Side-chain requirements of a nanobody against an ArsR-family regulator

A binder at this site has to cover greasy helical surface while accommodating the acidic and basic side chains scattered across it. Burying nonpolar groups is generally favorable, but a polar group stripped of water needs a partner in return. The target is an ArsR-family transcriptional regulator from Ralstonia syzygii, possibly a single domain of it, and the binder is a 112-residue nanobody. All structures and binding effects described here are computed, and none has been measured.

Target sequence: MPENLRAARLCHDHLAGQLGTDVSARLLERGWIVRHDDAHTAYDVTAAGERAFAVIGIDVTALRGARRRFAYGCMDWSERRPHLAGALGAALAERCLALGWLARQKHSRALTLTDAGVAGLRAWLVSE

Starting nanobody: EVQLVESGGGLVQAGGSLRLSCVASGITVIKNNLAWYRQPPGNERDWVATIGLFYIKYADSVKGRFTVSRDNAKNTLYLQMNSLEPEDTATYYCWDKNSRIWGQGTLVTVSS

Structure prediction before any mutation:
């Protein structure tokens, strides 16, 4: 897989690659998403997670009402770690694009992490 | 083209400190997963530390003694090594996970 695709890409409609799997891992580490149970890849969002997603304009309650799967871990081919998929994963990817944190590359699934994205994702995921 | 250039290695007495630098070009250190590895004389390369966008991780053997940081303005990754031991003697390498490029290394010798 080419270097730019391994760094960051869309897998269908959600974040994948090094960035996507690092975001998913950090969301779990923060306790904003949790595994539904030990035997499943399904995720839920904690009360703290709902507040955190709202900070960046994601209405978790609305997403729980959507017809598609709410949130799950999708195994990333290049990273061999899960990335966040489902309605929540798609909303996160779309929100990062809308905020200019990520930009699409022409004729590619690859995403560019912008300087705004470095600052925004760190302020969101790393700051206390 | 990705290039990584390490510097700051040298001879130091046990208990001493050194700061290693890895100057990057062709990538942005704040946007990439970077790592420090070391190769003791006659041995394989061992992982030392990794710094990503949201995390820093250390090998158990260096936790509490070594610190990774970066200077975004200089596009440089640092390894601060404190309380050095003779077992820390190695050539230290910077590595970029995405490009899979290695630096040429900088030698650290810790005398007892």
């Amino acid at each position: 897989m080419p270097e730019n695709l391994r760094a960051a890409r869309l897998c269908h409609d959600h974040l994948a690659g090094q960035l996507g799997t690092d975001v998913s891992a950090r969301l779990l580490e923060r306790g904003w998403i949790v595994r539904h149970d030990d035997a499943h890849t399904a995720y839920d969002v904690t009360a703290a997670g709902e507040r955190a997603f709202a900070v960046i304009g994601i209405d978790v309650t609305a997403l729980r009402g959507a017809r598609r799967r709410f949130a799950y871990g999708c195994m990333d081919w290049s990273e061999r770690r899960p990335h966040l998929a489902g309605a929540l994963g798609a909303a996160l990817a779309e929100r990062c694009l809308a905020l200019g944190w990520l930009a699409r590359q022409k004729h590619s699934r690859a995403l560019t992490l912008t300087d705004a994205g470095v600052a925004g994702l760190r302020a969101w995921l790393v700051s206390e | 083209e990705v290039q990584l250039v390490e510097s700051g290695g040298g001879l130091v007495q046990a208990g001493g400190s050194l700061r290693l630098s890895c100057v990057a070009s062709g990538i942005t250190v704040i946007k990439n997963n970077l790592a420090w590895y070391r190769q003791p004389p006659g041995n394989e390369r061992d992982w030392v530390a990794t710094i990503g966008l949201f995390y820093i991780k250390y090998a158990d053997s260096v936790k509490g003694r070594f610190t990774v940081s970066r200077d975004n303005a200089k596009n440089t990754l640092y390894l601060q090594m404190n309380s050095l031991e003779p077992e820390d003697t190695a050539t230290y390498y910077c590595w970029d996970k995405n490009s899979r490029i290695w630096g040429q290394g900088t030698l650290v010798t810790v005398s007892s």

Residues are numbered sequentially along each chain, without an antibody numbering scheme. In the starting model, Ile30 and Lys31 of the nanobody's CDR1 loop lie near target Val118, with Lys31 forming a salt bridge to target Asp115. Phe54 of CDR2 sits between the target helices bearing Val23 and Leu125, and CDR3 reaches the helix bearing Glu3, Arg6 and Ala7. Mutated positions always belong to the nanobody. Each mutant is compared with the parent, the best design at that point.

Mutant 1. Ser99 to Lys, in CDR3, leaves the ranking essentially unchanged. Serine only grazes target Glu3, whereas lysine lies along it and forms a salt bridge. The new ion pair may gain little over the hydration that both charges give up. The starting design remains the parent.

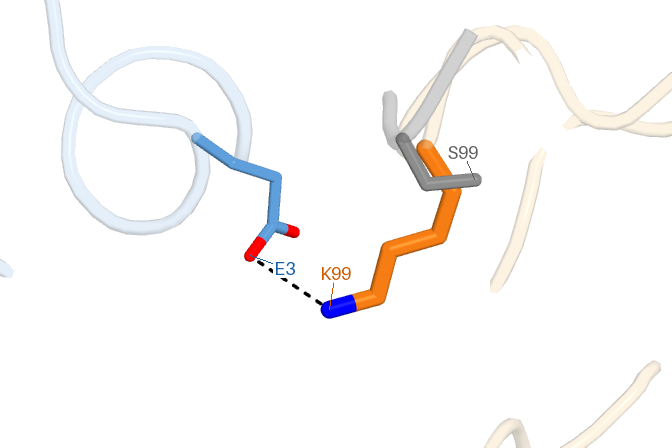
Ser99 to Lys beside target Glu3, with the old side chain in gray, the new one in orange and the target in blue. Dashes in these pictures mark polar contacts in a single prediction; the description keeps to bonds found in a majority of the models.

Mutant 2. Ile30 to Thr in CDR1, combined with Asn98 to Tyr in CDR3, is predicted to weaken binding greatly. Isoleucine rests against target Val118 and Arg122, while the smaller threonine only skims Val118. Tyrosine keeps a backbone hydrogen bond to target Arg6 and contacts Glu3, Asn4 and Ala7, but forfeits the asparagine's hydrogen bonds to Glu3 and Ala7. Either mutation could be responsible, and neither is kept.

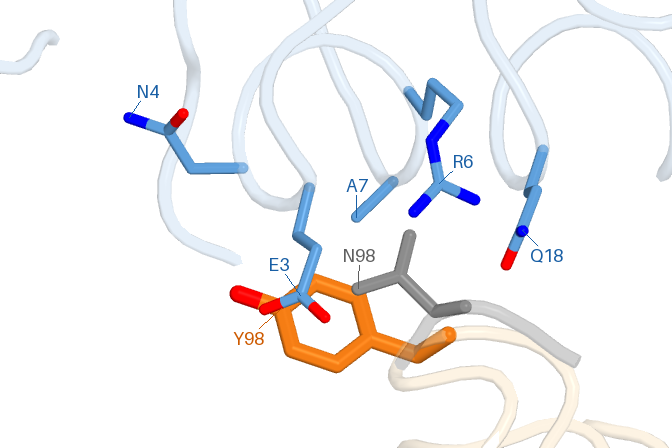
Asn98 to Tyr, with target Glu3, Asn4, Arg6, Ala7 and Gln18.

Mutant 3. With Asn33 to Glu in CDR1 and Asn98 to Ser, the design ranks far lower. Asn33 hydrogen-bonds to target Asp22, and glutamate replaces that bond with a negative charge beside another. Ser98 loses the asparagine's hydrogen bonds and scarcely reaches the target, while nanobody Ile30, Lys31 and Tyr55 also shed contacts. Charge repulsion and an underfilled site are both plausible causes.

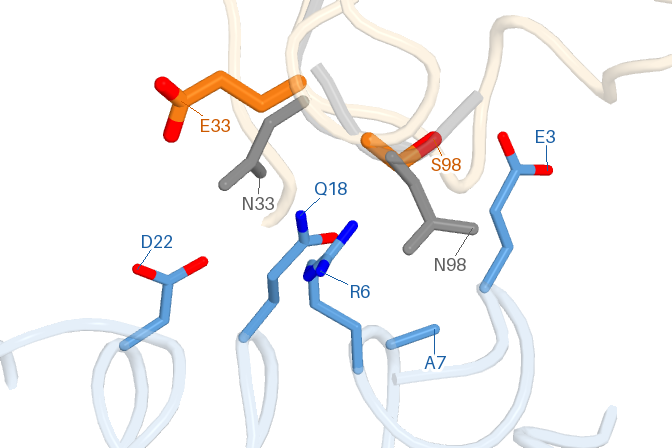
Asn33 to Glu and Asn98 to Ser, with target Glu3, Arg6, Ala7, Gln18 and Asp22.

Mutant 4. Leu53 to Arg, in CDR2, sharply weakens predicted binding. Leucine lies against target Arg122. Arginine retains the backbone hydrogen bond to that residue and adds a salt bridge to target Asp22, a hydrogen bond to the Gln18 backbone and contact with Leu19. However, nanobody Tyr55 loses its packing with Asp22, and Lys97 loses its salt bridge to target Glu79. The new bonds apparently fail to repay the disturbance and the cost of enclosing a charge.

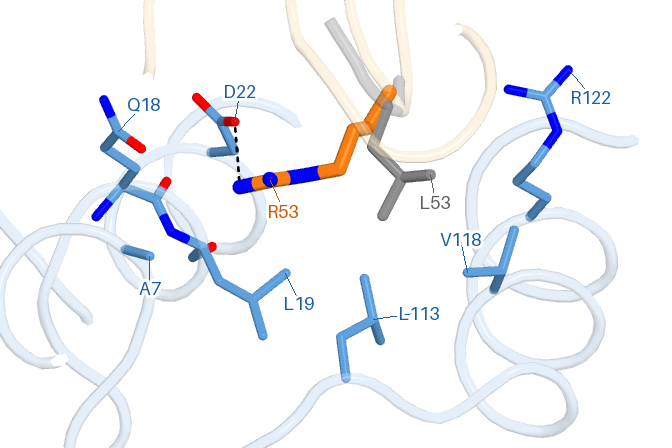
Leu53 to Arg among target Gln18, Leu19, Asp22, Val118 and Arg122.

Mutant 5. Arg100 to His, in CDR3, ranks lower. The arginine sits near the like charge of target Arg6, and histidine removes that pairing while making only glancing contact. Relief of repulsion should help, so the contacts do not explain the result.

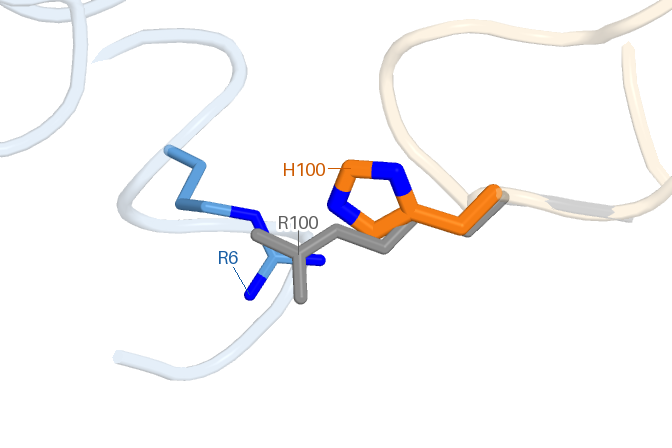
Arg100 to His near target Arg6.

Mutant 6. For Asn33 to Tyr, the prediction is much weaker binding. Tyrosine still hydrogen-bonds to target Asp22 and also presses against Asp22 and Gln18, but nanobody Lys31 loses its packing with target Leu113. The ring may be too bulky to fit without shifting CDR1.

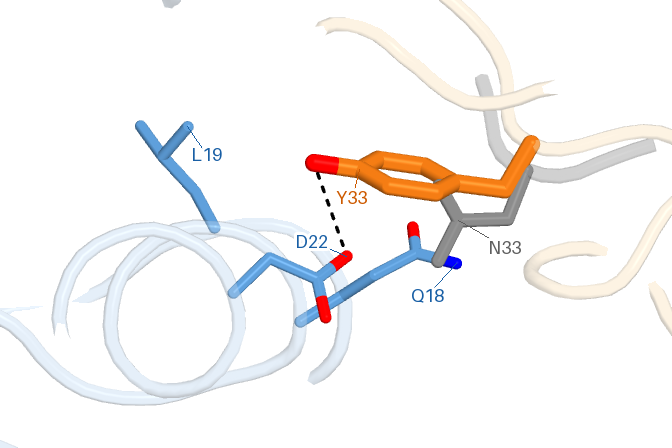
Asn33 to Tyr, with target Gln18, Leu19 and Asp22.

Mutant 7. Lys97 to Asn together with Asn98 to Lys, both in CDR3, ranks far below the parent. Asn97 gives up the lysine's salt bridge to target Glu79 and its firm contact with Gln18. Lys98 lies against target Glu3 and Ala7 without the asparagine's hydrogen bonds to them, and forms no salt bridge. Moving the charge along the loop seems to leave it unpaired, although the two effects cannot be separated.

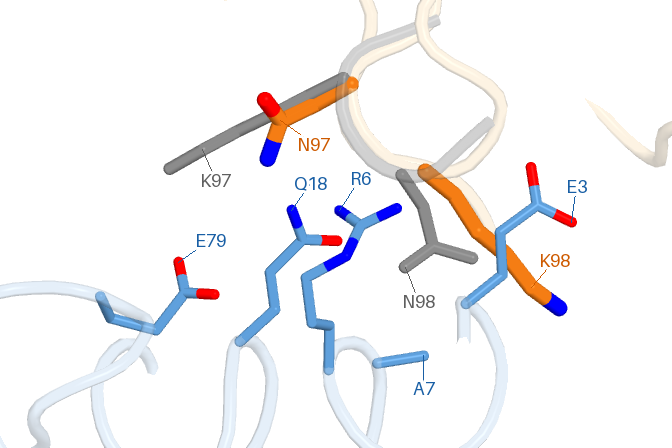
Lys97 to Asn and Asn98 to Lys, with target Glu3, Arg6, Ala7, Gln18 and Glu79.

Mutant 8. Arg100 to Gln is predicted to weaken binding. Glutamine escapes the like charge of target Arg6 but makes no lasting contact, and nanobody Tyr55 slips from target Asp22. As with histidine, the local contacts offer no clear reason. Arginine may matter to loop shape or overall charge.

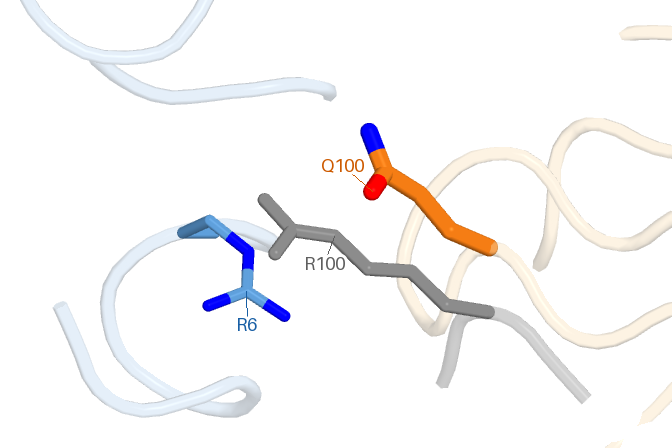
Arg100 to Gln near target Arg6.

Mutant 9. Pairing Asn33 to Ala with Ser99 to Val lowers the ranking. Alanine loses the hydrogen bond to target Asp22 and has no persistent contact, while valine settles against target Glu3. The contact of nanobody Lys31 with target Leu113 and the Lys97 salt bridge also disappear. These losses may outweigh the added packing, but neither mutation can be blamed individually.

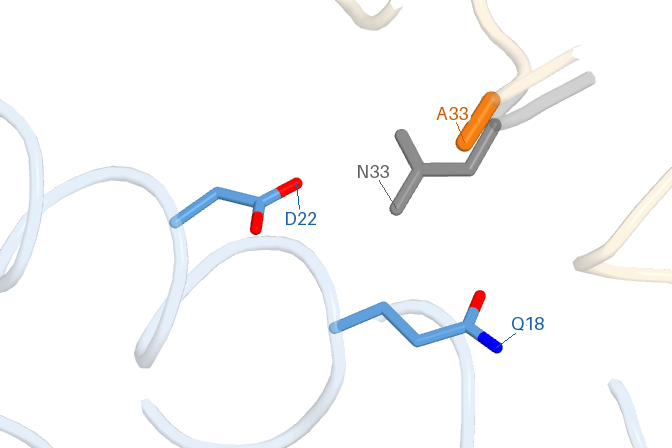
Asn33 to Ala, with target Gln18 and Asp22.

Mutant 10. Asn98 to Leu is predicted to strengthen binding. Leucine gives up the hydrogen bonds to target Glu3 and Ala7, keeps the backbone bond to Arg6, and nestles against Glu3, Arg6, Ala7 and Gln18. The gain comes despite looser contacts at nanobody Lys31 and Tyr55. Charged residues have nonpolar stems, and a medium-sized hydrocarbon seems to suit this surface. Lost hydrogen bonds at position 98 are therefore unlikely to be the whole explanation for the earlier double mutants. This mutant becomes the parent.

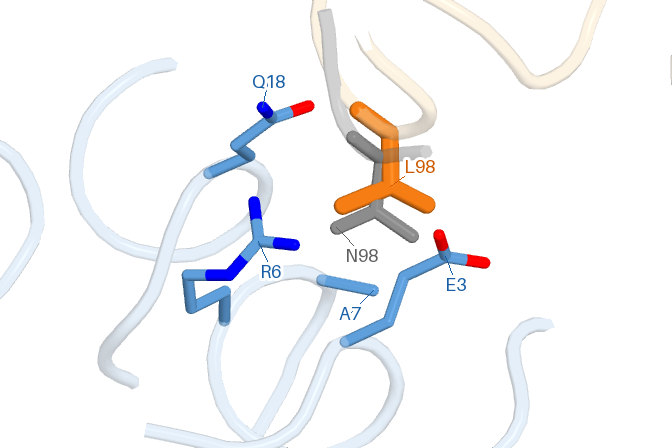
Asn98 to Leu, with target Glu3, Arg6, Ala7 and Gln18.

Mutant 11. Tyr55 to Phe, in CDR2, ranks higher than the new parent. Tyrosine now only brushes target Asp22, whereas phenylalanine sits firmly against it, and nanobody Lys31 regains its packing with target Leu113. Removing the hydroxyl may let the ring seat more closely. Phe55 is carried forward with Leu98.

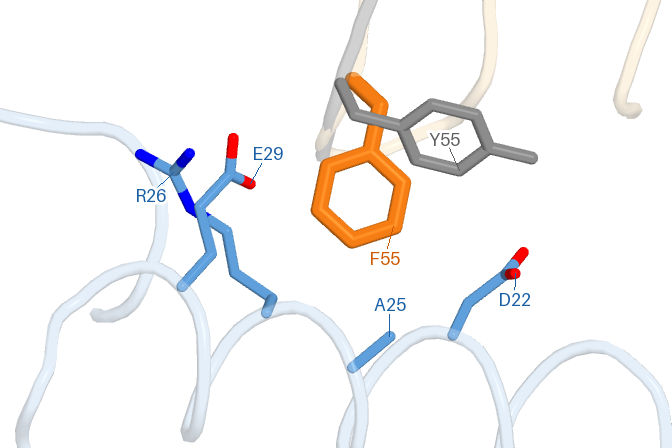
Tyr55 to Phe, with target Asp22, Ala25, Arg26 and Glu29.

Mutant 12. Phe54 to His, in CDR2, ranks far lower. Phenylalanine occupies a largely hydrophobic pocket formed by target Leu19, Val23, Leu121, Leu125 and Val126, together with Asp22 and Arg26. The histidine mutant cannot be placed reliably on the target, so its contacts are unknown. A polar ring is probably a poor match for this lining.

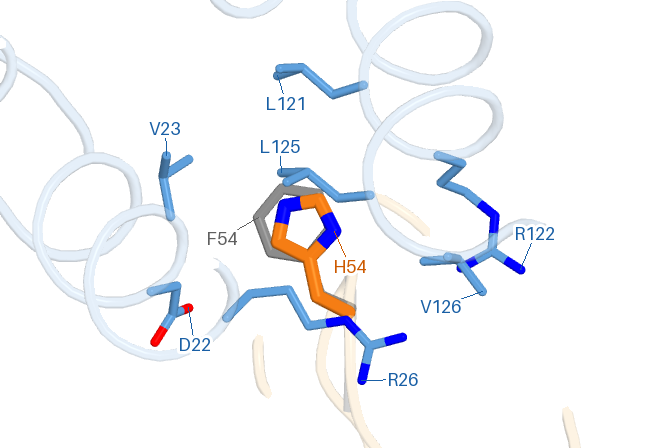
Phe54 to His, laid onto the parent's pose, with target Val23, Arg26, Leu121, Leu125 and Val126.

Mutant 13. Phe55 to Ser with Leu98 to Lys produces a large drop in predicted binding. Serine loses the ring's contact with target Asp22 and only just reaches Arg26 and Glu29. Lysine keeps the backbone hydrogen bond to target Arg6 but not leucine's packing against it. Nanobody Lys31 also loses its hydrogen bond and packing with target Leu113. Less nonpolar contact in both loops is a likely cause, with each mutation's share unresolved.

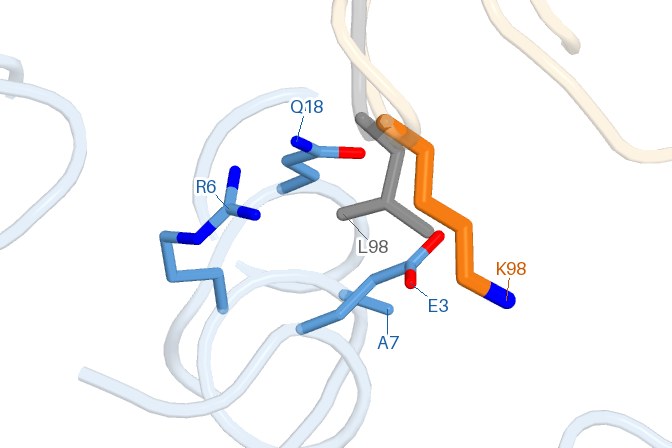
Leu98 to Lys, with target Glu3, Arg6, Ala7 and Gln18.

Mutant 14. Phe54 to Arg is predicted to weaken binding severely. The phenylalanine's pocket contacts are given up, and no dependable bound arrangement emerges. A charge would be costly to bury among the target's leucines and valines, which is consistent with the histidine result.

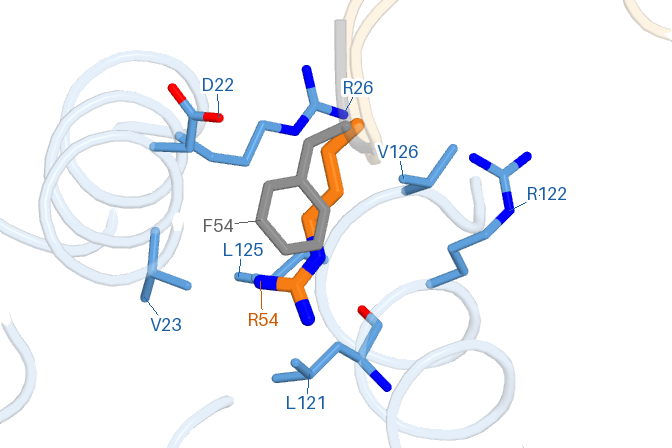
Phe54 to Arg, laid onto the parent's pose, with target Asp22, Val23, Arg26, Leu121, Leu125 and Val126.

Mutant 15. Asn32 to His in CDR1, together with Phe54 to Leu, ranks higher. Neither residue at position 32 engages the target consistently. Leu54 loses the phenylalanine's contacts with target Leu19 and Asp22 but retains Val23, Arg26, Leu121, Leu125 and Val126, and neighboring nanobody Leu53 gains contact with target Val118 and Leu121. A smaller hydrophobic residue may let CDR2 settle more snugly, though an indirect contribution from His32 cannot be excluded. Both mutations enter the parent.

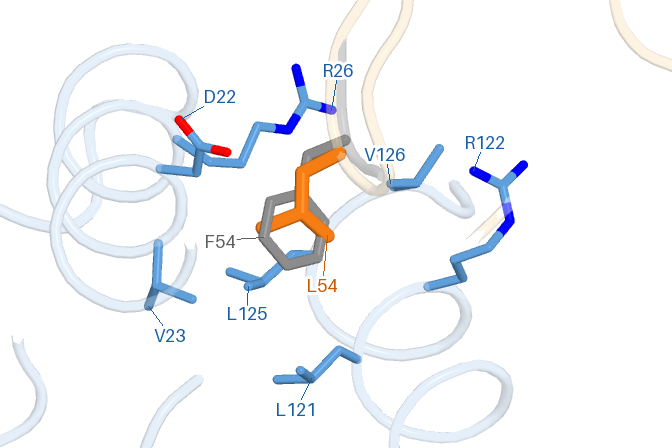
Phe54 to Leu, with target Val23, Arg26, Leu121, Leu125 and Val126.

Mutant 16. Asn33 to Thr makes no appreciable difference to predicted binding. Asparagine here contacts target Gln18 and hydrogen-bonds to Asp22, while threonine only lightly meets Asp22. The hydrogen bond thus appears dispensable in this parent when a compact polar residue takes over. Asn33 is retained.

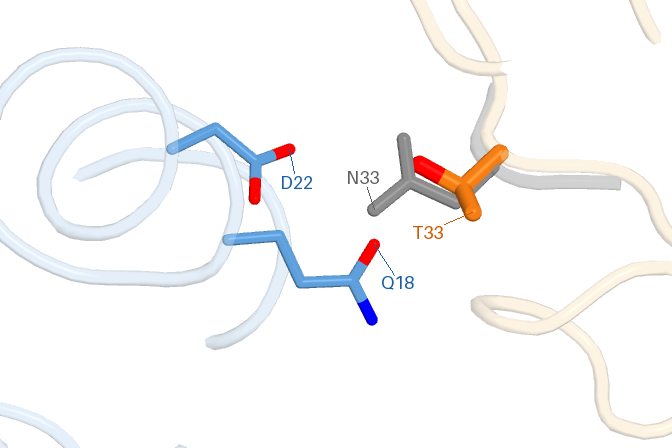
Asn33 to Thr, with target Gln18 and Asp22.

The best design overall is mutant 15, which carries Asn32 to His, Phe54 to Leu, Tyr55 to Phe and Asn98 to Leu. It ranks far higher than the starting nanobody, and its interface is modelled with confidence.

Final nanobody: EVQLVESGGGLVQAGGSLRLSCVASGITVIKHNLAWYRQPPGNERDWVATIGLLFIKYADSVKGRFTVSRDNAKNTLYLQMNSLEPEDTATYYCWDKLSRIWGQGTLVTVSS

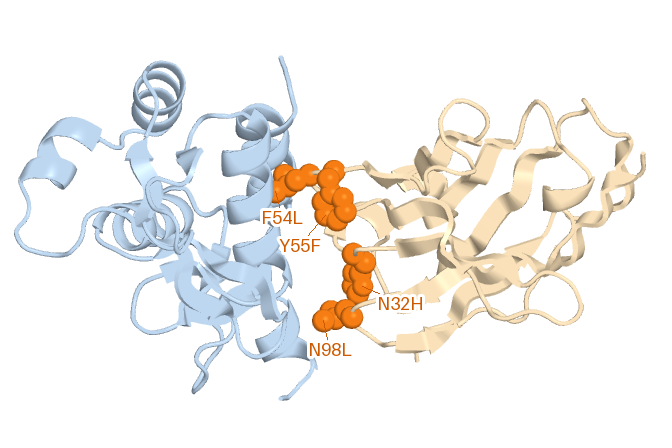
The final complex, with the target in pale blue, the nanobody in pale orange and the side chains that differ from the start as orange spheres.

For this target, the predictions favor a hydrophobic CDR2: leucine or phenylalanine at nanobody position 54 in the pocket between target Val23 and Leu125, leucine at 53 against target Val118, Leu121 and Arg122, and phenylalanine at 55 against target Asp22. They also favor leucine at 98, over target Glu3, Arg6 and Ala7, and a compact, neutral polar residue such as asparagine or threonine at 33. Nanobody Ile30 supplies further packing, and Lys31 and Lys97 pair with target Asp115 and Glu79, although none of these is tested alone. Arginine is preferred to histidine or glutamine at 100 for reasons that remain unclear.

The predictions disfavor histidine or arginine at 54, arginine at 53 and a bulky ring at 33. Evidence from double mutants also cautions against an acid at 33, serine at 55, and serine, tyrosine or lysine at 98. Despite the many charges at this site, the predicted gains accompany better-fitting nonpolar side chains, and neither mutant that adds a salt bridge ranks higher.